The target is an oxidoreductase-like domain-containing protein from Gammaproteobacteria.

Target sequence: MKPVRKSTTAAMSELIEQTRLVIPFDAPVASLCNGPCTGCSKKLLDFLDMELEDWESRLQQGEEPKLGDIQKLAKRCKKIYRVLEGNGLISDHLRSQTASGS

Starting nanobody, numbered sequentially along its chain: QVQLQESGGGLVQAGGSLRLSCAASGFTSIPPYMGWYRQAPGKEREFVAAITKRGSTNYADSVKGRFTISRDNAKNTVYLQMNSLKPEDTAVYYCAAFDDELYDYTQYWGQGTQVTVSS

Structure prediction before any mutation:
């Protein structure tokens, strides 16, 4: 029978879903805009949300993403995650190693 | 040096229209995100509208249907068409962008342009 393989469409959809789970798109504005550079995490969240919505629309229209598209979006998501993490916007529990032990 | 320069603000009666422009210079590549924020006296700066390099748009609920953002990537300029203006739209309007060159996401703001809507 047919081998089970992810299409690029399925892989892109999964990337979008996972990103929406870990990125705090609905964080309060006051918590998004702190720090010395007025580096408003709100702009980064807005940008990433718009990029994800753009891909969702393109997938619905039947566009097949290339592997390079998936790699570029994944890299962008990871880098934005790092900025948000450095700004304290990702749960501290998720960043804890097992150092707090039980 | 990166600069964002707003223009097109002014005084207008309620129900009127204005078109704001923001010319971006000094970026090494087309900014992936450009947008408009506004700040009324005594209030925090709030989101108005944004547009991505591909042309995706987002609007604050308070301006949907009245404001339209667009961009000309060849001129590195973003526009905000403001129709059906209300006194509560009175604010300083700021252009905003960031650069994702090497994924450092440096944030930039213009100096602002005043929009005043009289009743």
């Amino acid at each position: 029978m047919k081998p089970v393989r992810k299409s690029t469409t399925a892989a892109m959809s999964e990337l979008i879903e996972q990103t929406r789970l870990v990125i705090p798109f609905d964080a309060p504005v006051a918590s998004l805009c702190n720090g010395p550079c007025t580096g408003c995490s709100k702009k980064l969240l807005d940008f990433l949300d718009m990029e994800l919505e753009d891909w969702e629309s393109r997938l619905q229209q039947g566009e097949e993403p290339k592997l390079g598209d998936i790699q570029k979006l994944a890299k962008r998501c990871k880098k934005i995650y790092r900025v948000l993490e450095g700004n304290g916007l990702i749960s501290d529990h998720l960043r804890s190693q097992t150092a707090s032990g039980s | 040096q990166v600069q964002l320069q707003e223009s097109g603000g002014g005084l207008v009666q309620a129900g009127g229209s204005l078109r704001l422009s923001c010319a971006a210079s000094g970026f090494t590549s087309i900014p992936p995100y450009m947008g408009w924020y506004r700040q009324a006296p005594g209030k925090e700066r709030e989101f108005v509208a944004a547009i991505t390099k591909r042309g995706s748009t987002n609007y604050a609920d308070s301006v949907k249907g009245r404001f339209t953002i667009s961009r000309d990537n060849a001129k590195n300029t973003v526009y905000l068409q403001m129709n059906s203006l209300k006194p509560e739209d009175t604010a300083v309007y700021y252009c905003a962008a960031f650069d994702d060159e090497l994924y450092d996401y440096t944030q930039y703001w213009g100096q602002g342009t005043q929009v005043t809507v009289s009743s």

All structures and binding outcomes here are computed predictions, so experiments might show something different.

Problem: Assume the binder takes P to W at position 32 and R to Q at position 54. Is binding predicted to drop?

Solution: Yes, it is predicted to drop sharply. In the starting design, P32 in CDR1 rests against target F47, and R54 in CDR2 forms a salt bridge with target D54. Glutamine lacks that charge and tryptophan adds bulk, but the variant has no reliable pose to show which matters.

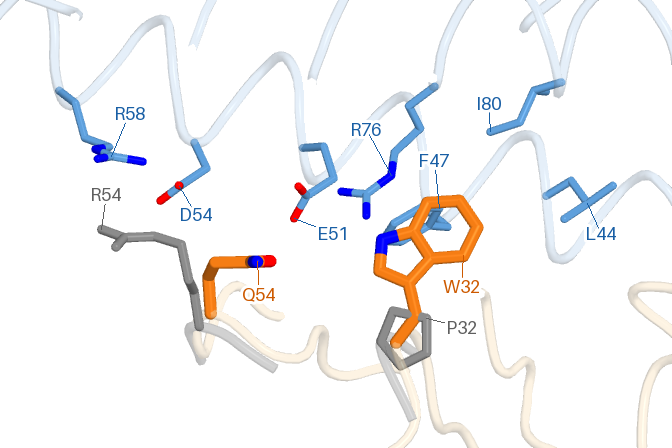
P to W at position 32 and R to Q at position 54, overlaid on the earlier pose, with old side chains gray, new ones orange and target residues, including F47 and D54, blue. Only one of the repeated predictions is pictured each time, with dashes for its possible hydrogen bonds; a bond that most other predictions lack is treated as absent in the text.

Problem: Pick the word for predicted binding after Y to I at position 33: stronger or weaker?

Solution: Much weaker. The binder's Y33 lies against target K43, F47 and M50. The variant cannot be placed with confidence, perhaps because a short, branched side chain cannot cover the same surface as a ring.

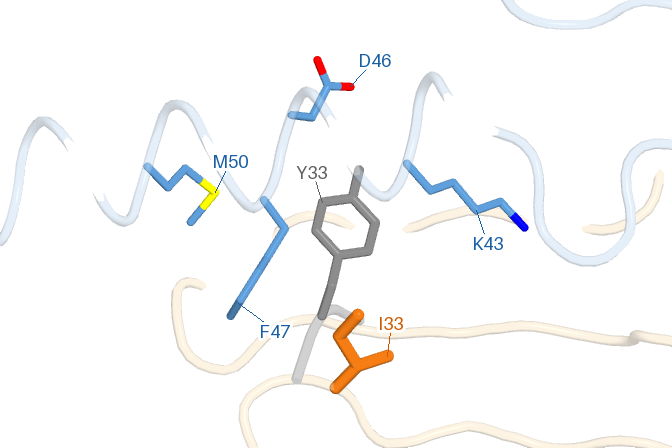
Y to I at position 33, with target K43, F47 and M50.

Problem: The claim is that I to F at position 51 with R to S at position 54 improves on the running best. Agree or disagree?

Solution: Disagree; predicted binding is far worse, with no dependable pose. The binder's I51 only grazes target M50, while serine gives up the charge that pairs with target D54. Either substitution could be responsible.

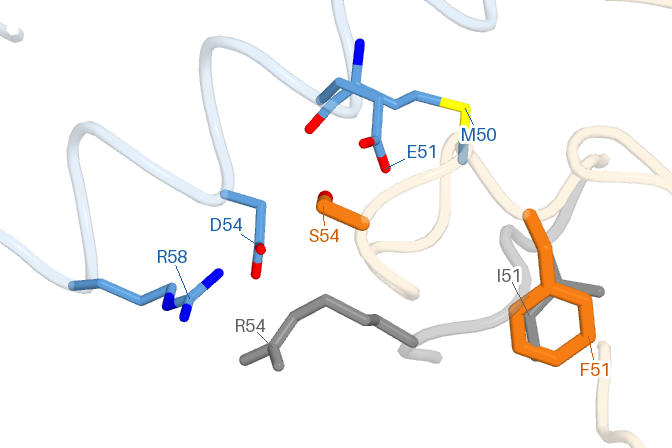
I to F at position 51 and R to S at position 54, overlaid on the earlier pose near target M50 and D54.

Problem: Give a verdict on Y to E at position 33 with R to Q at position 54: tighter, looser or the same?

Solution: Far looser, the prediction says, and the placement is uncertain. Glutamate puts a charge where a ring meets the target's hydrophobic F47 and M50, and glutamine cannot keep the salt bridge to target D54. Both are plausible costs.

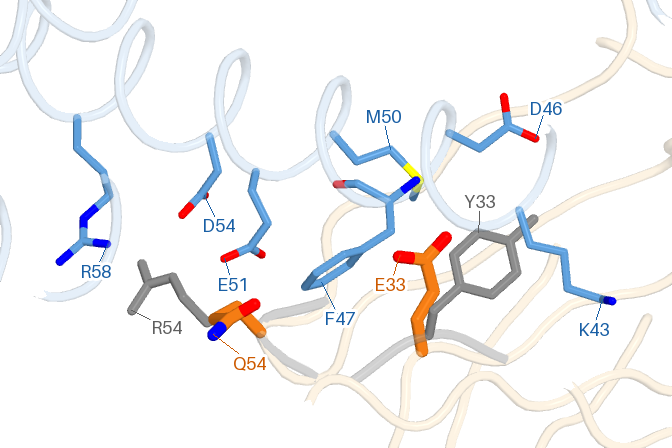
Y to E at position 33 and R to Q at position 54, overlaid on the earlier pose near target F47, M50 and D54.

Problem: Are T to Y at position 52 and R to Y at position 54 tolerated without loss of affinity?

Solution: No, much of the predicted affinity is lost. The binder's small T52 sits against target M50, so a ring may crowd that spot, while position 54 loses its charge. No trustworthy pose is available to confirm this.

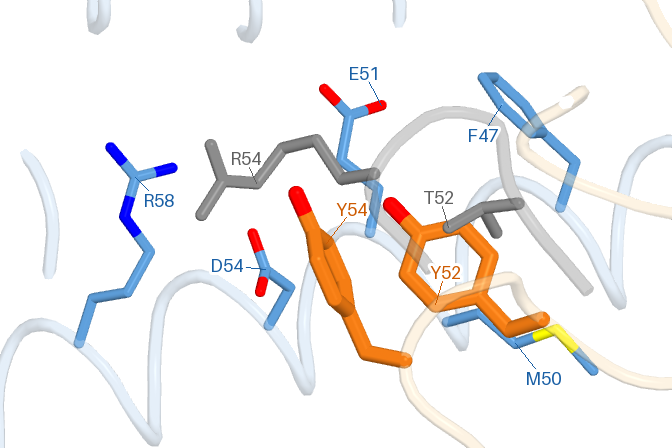
T to Y at position 52 and R to Y at position 54, with target M50 and D54.

Problem: Assume Y to H at position 33 is introduced. Is binding predicted to drop?

Solution: Yes, steeply, and no clear binding mode emerges. Histidine keeps a ring but is smaller and more polar, which suggests that a ring alone does not satisfy target K43, F47 and M50.

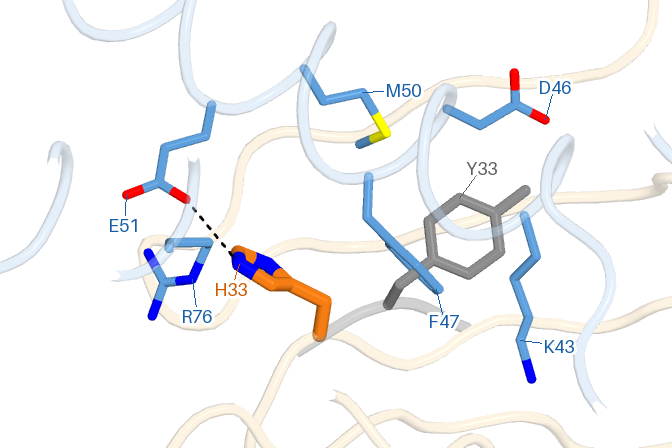
Y to H at position 33, with target K43, F47 and M50.

Problem: A variant combines Y to N at position 33, F to M at position 98 and Y to F at position 108. Is predicted binding stronger or weaker?

Solution: Weaker, with an uncertain pose. The binder's F98 in CDR3 meets target L44 and F47, whereas Y108 has no steady partner. Replacing Y33 and F98 strips aromatic packing from target F47, a possible cause.

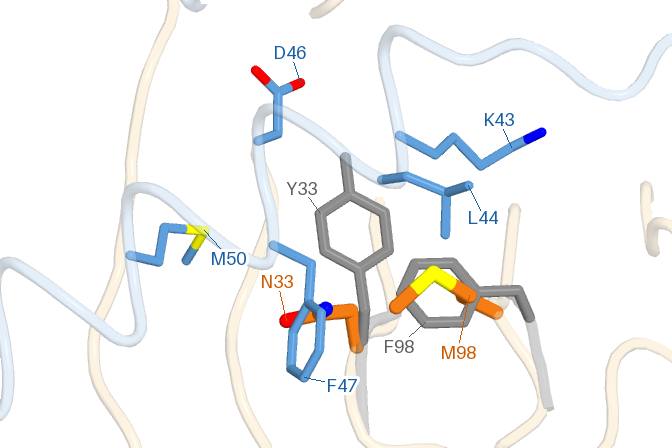
F to M at position 98 and Y to N at position 33, overlaid on the earlier pose near target L44 and F47.

Problem: The claim is that Y to W at position 108 makes a better binder than the running best. Agree or disagree?

Solution: Disagree; it is predicted to bind far worse. The binder's Y108 makes no lasting target contact and the variant has no reliable placement, so contacts do not explain the loss.

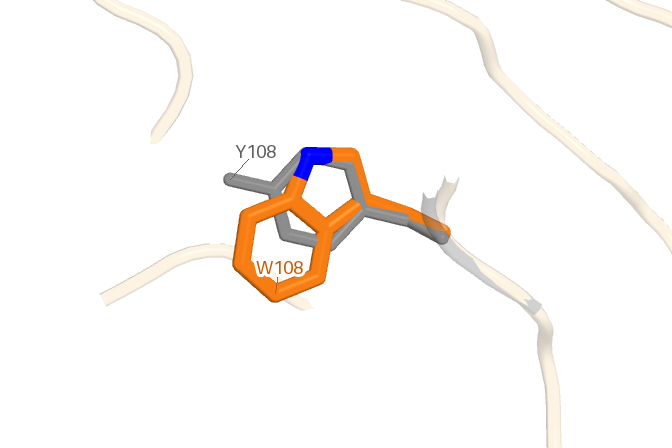
Y to W at position 108, overlaid on the earlier pose, with no target residue close enough to draw.

Problem: Give a verdict on N to R at position 58, F to L at position 98 and Y to F at position 105: tighter, looser or the same?

Solution: Tighter in the prediction, and this variant replaces the start as the running best. The binder's R58 keeps asparagine's contact with target M50 and adds salt bridges to target D49 and E53. L98 holds target L44 and F47 and also touches K43. F105 retains target L44 and I80 and adds F47 and K79, while binder Y103 loses its packing against target K75 and K79. Charge pairing and broader hydrophobic contact may both help, but their shares cannot be separated.

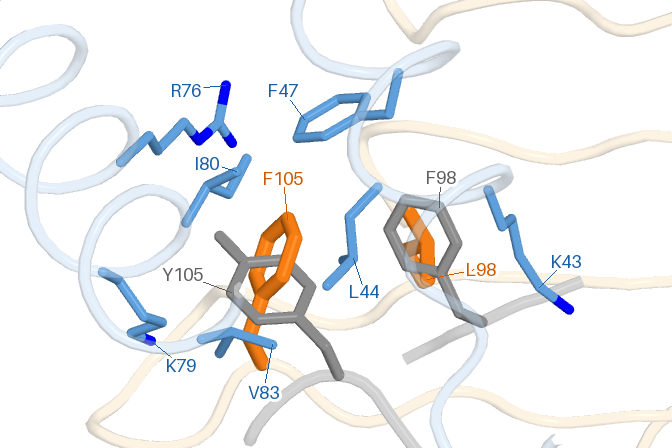
Y to F at position 105 and F to L at position 98, with target L44, F47, K79 and I80.

Problem: Are D to K at position 100, Y to F at position 103 and D to E at position 104 tolerated together?

Solution: No, predicted affinity falls heavily and the pose is unresolved. The binder's D100 pairs with target R76 and K79, whereas Y103 and D104 merely brush K79. Lysine facing this positive patch is the likeliest problem, though it is not tested alone.

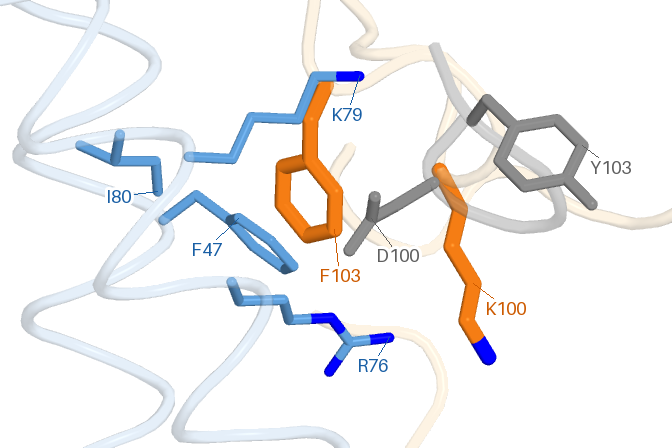
D to K at position 100 and Y to F at position 103, with target R76 and K79.

Problem: Assume I to W at position 51 and R to Y at position 58 are introduced. Is binding predicted to drop?

Solution: Yes, it is predicted to drop. The binder's Y58 lies against target M50 and hydrogen bonds to its backbone, but the salt bridges to target D49 and E53 disappear. W51 finds no steady partner, and binder Q107 loses a hydrogen bond to target K43. New packing elsewhere apparently fails to compensate.

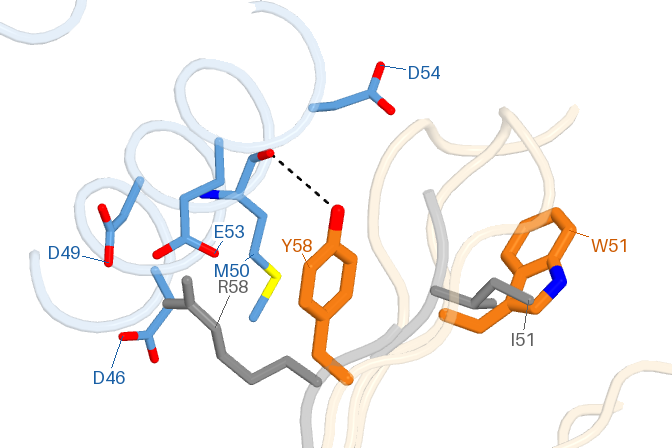
R to Y at position 58 and I to W at position 51, with target D49, M50 and E53.

Problem: Pick the word for predicted binding after P to L at position 32: stronger or weaker?

Solution: Stronger, and L32 joins the running best. Leucine keeps proline's contact with target F47 and also reaches target R76, probably filling the space between them better. Elsewhere, binder Y103 gains contact with target K72 and K75, and binder E44 with target V29.

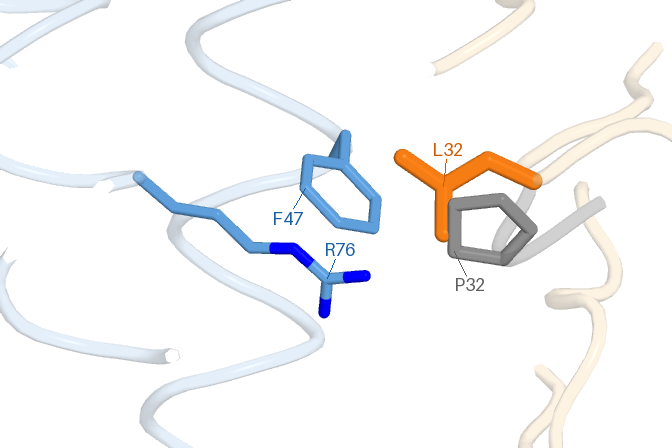
P to L at position 32, with target F47 and R76.

Problem: The claim is that Q to E at position 107 improves on the running best. Agree or disagree?

Solution: Disagree; modelled binding is worse. Glutamate keeps glutamine's packing against target K43, adds a salt bridge to it and touches target C40, while binder Y103 loses contact with target R76. The local gains do not explain the result, though a salt bridge may fail to repay the cost of taking a charge out of water.

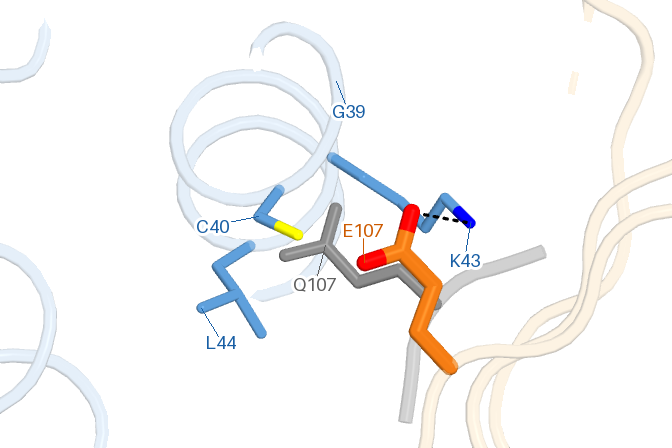
Q to E at position 107, with target C40 and K43.

Problem: Give a verdict on R to G at position 54: tighter, looser or the same?

Solution: Looser, as computed. Glycine loses the packing and the salt bridge with target D54, and binder Y103 leaves target K72, K75 and R76, although binder W109 gains target C37 and C40. Arginine seems worth keeping despite the like charge of the target's nearby R58.

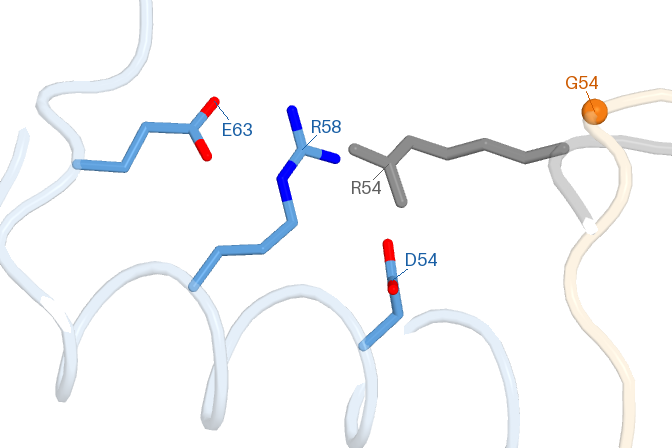
R to G at position 54, with target D54 and R58.

Problem: Are L to W at position 98 and Y to I at position 103 tolerated without loss of affinity?

Solution: No, the predicted loss is large, and no credible pose remains. The binder's L98 nestles among target K43, L44 and F47, where tryptophan may be too big. Isoleucine may also forfeit Y103's contacts with target K72, K75 and R76.

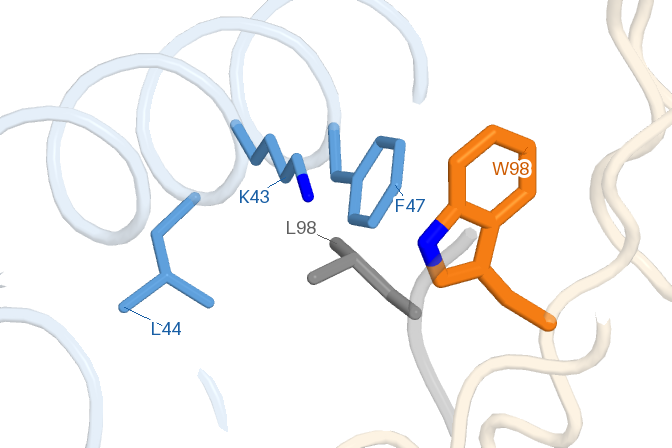
L to W at position 98, with target K43, L44 and F47.

Problem: Assume L to F at position 98 and D to E at position 100 are introduced. Is binding predicted to drop?

Solution: No, it is predicted to rise, and both substitutions enter the running best. F98 meets target K43, L44 and F47, just as leucine does. D100 bridges only to target R76 in the preceding design, whereas the longer E100 pairs with both R76 and K79. That reach may help, although neither substitution is isolated. Binder T52 also gains target F47, while binder Y33 and Y37 lose target D46 and binder E44 loses target V29.

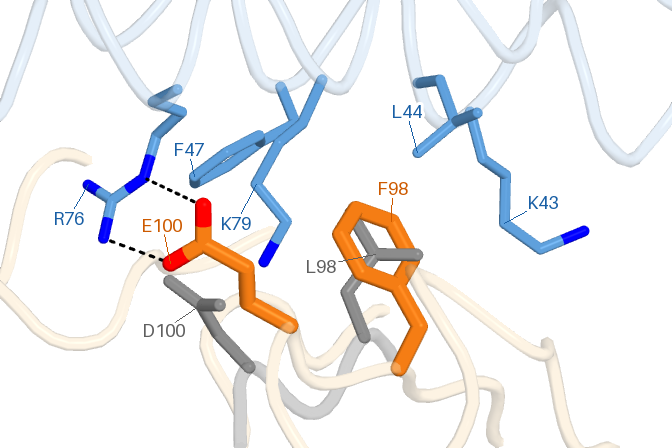
L to F at position 98 and D to E at position 100, with target F47, R76 and K79.

Problem: Pick the word for predicted binding after Y to I at position 33 and E to Y at position 100: stronger or weaker?

Solution: Much weaker, with no settled pose. The variant gives up the ring against target K43 and F47 and the charge facing target R76 and K79. Isoleucine alone is already damaging in the starting design, so tyrosine's share is unclear.

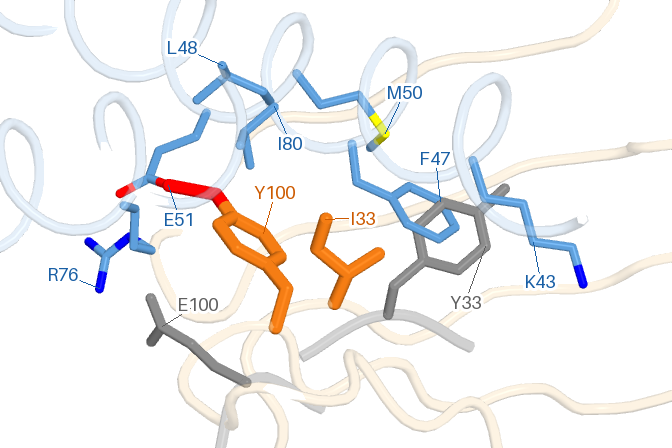
E to Y at position 100 and Y to I at position 33, with target K43, F47 and R76.

Problem: The claim is that L to P at position 32, R to T at position 58 and E to D at position 100 together beat the running best. Agree or disagree?

Solution: Disagree; predicted binding is far worse and the placement is doubtful. Positions 32 and 100 return to their starting residues, probably shortening their reach toward target R76 and K79. Threonine cannot form arginine's salt bridges with target D49 and E53.

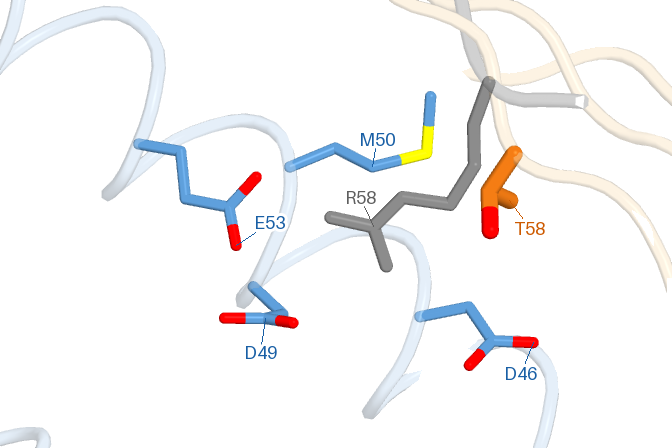
R to T at position 58, with target D49, M50 and E53.

The overall best design carries P to L at position 32, N to R at position 58, D to E at position 100 and Y to F at position 105, with position 98 back at its original F. It is predicted to bind far better than the start, and its modelled interface is moderately confident.

Final sequence: QVQLQESGGGLVQAGGSLRLSCAASGFTSIPLYMGWYRQAPGKEREFVAAITKRGSTRYADSVKGRFTISRDNAKNTVYLQMNSLKPEDTAVYYCAAFDEELYDFTQYWGQGTQVTVSS

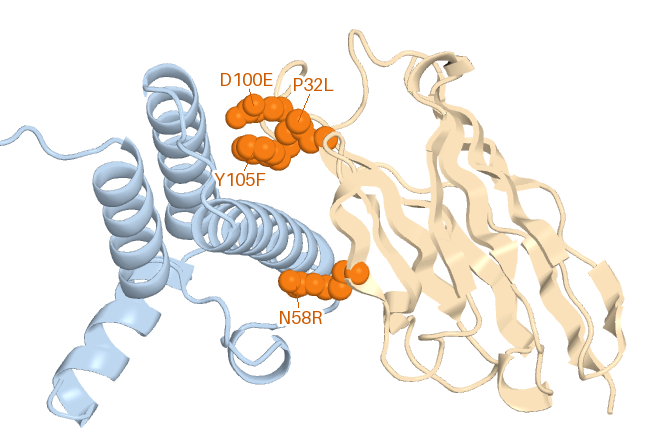
The final complex, with the target pale blue, the binder pale orange and side chains that differ from the start as orange spheres.

The predictions favor hydrophobic cover for the target's L44, F47, M50 and I80. The binder supplies it with leucine at 32, tyrosine at 33 and phenylalanine at 98 and 105, alongside the small A50 and T52. Around this core they favor complementary charges: binder R54 for target D54, binder R58 for target D49 and E53, and binder E100 for target R76 and K79. The binder's S56 hydrogen bonds to target D54, and its Y37, W109 and neutral Q107 surround target K43.

The predictions argue against replacing Y33, removing R54, or introducing E107 or W108. On the less direct evidence of combined substitutions, they also disfavor losing the charge at binder position 58 or 100, aromatic rings at 51 or 52, and tryptophan at 32 or 98.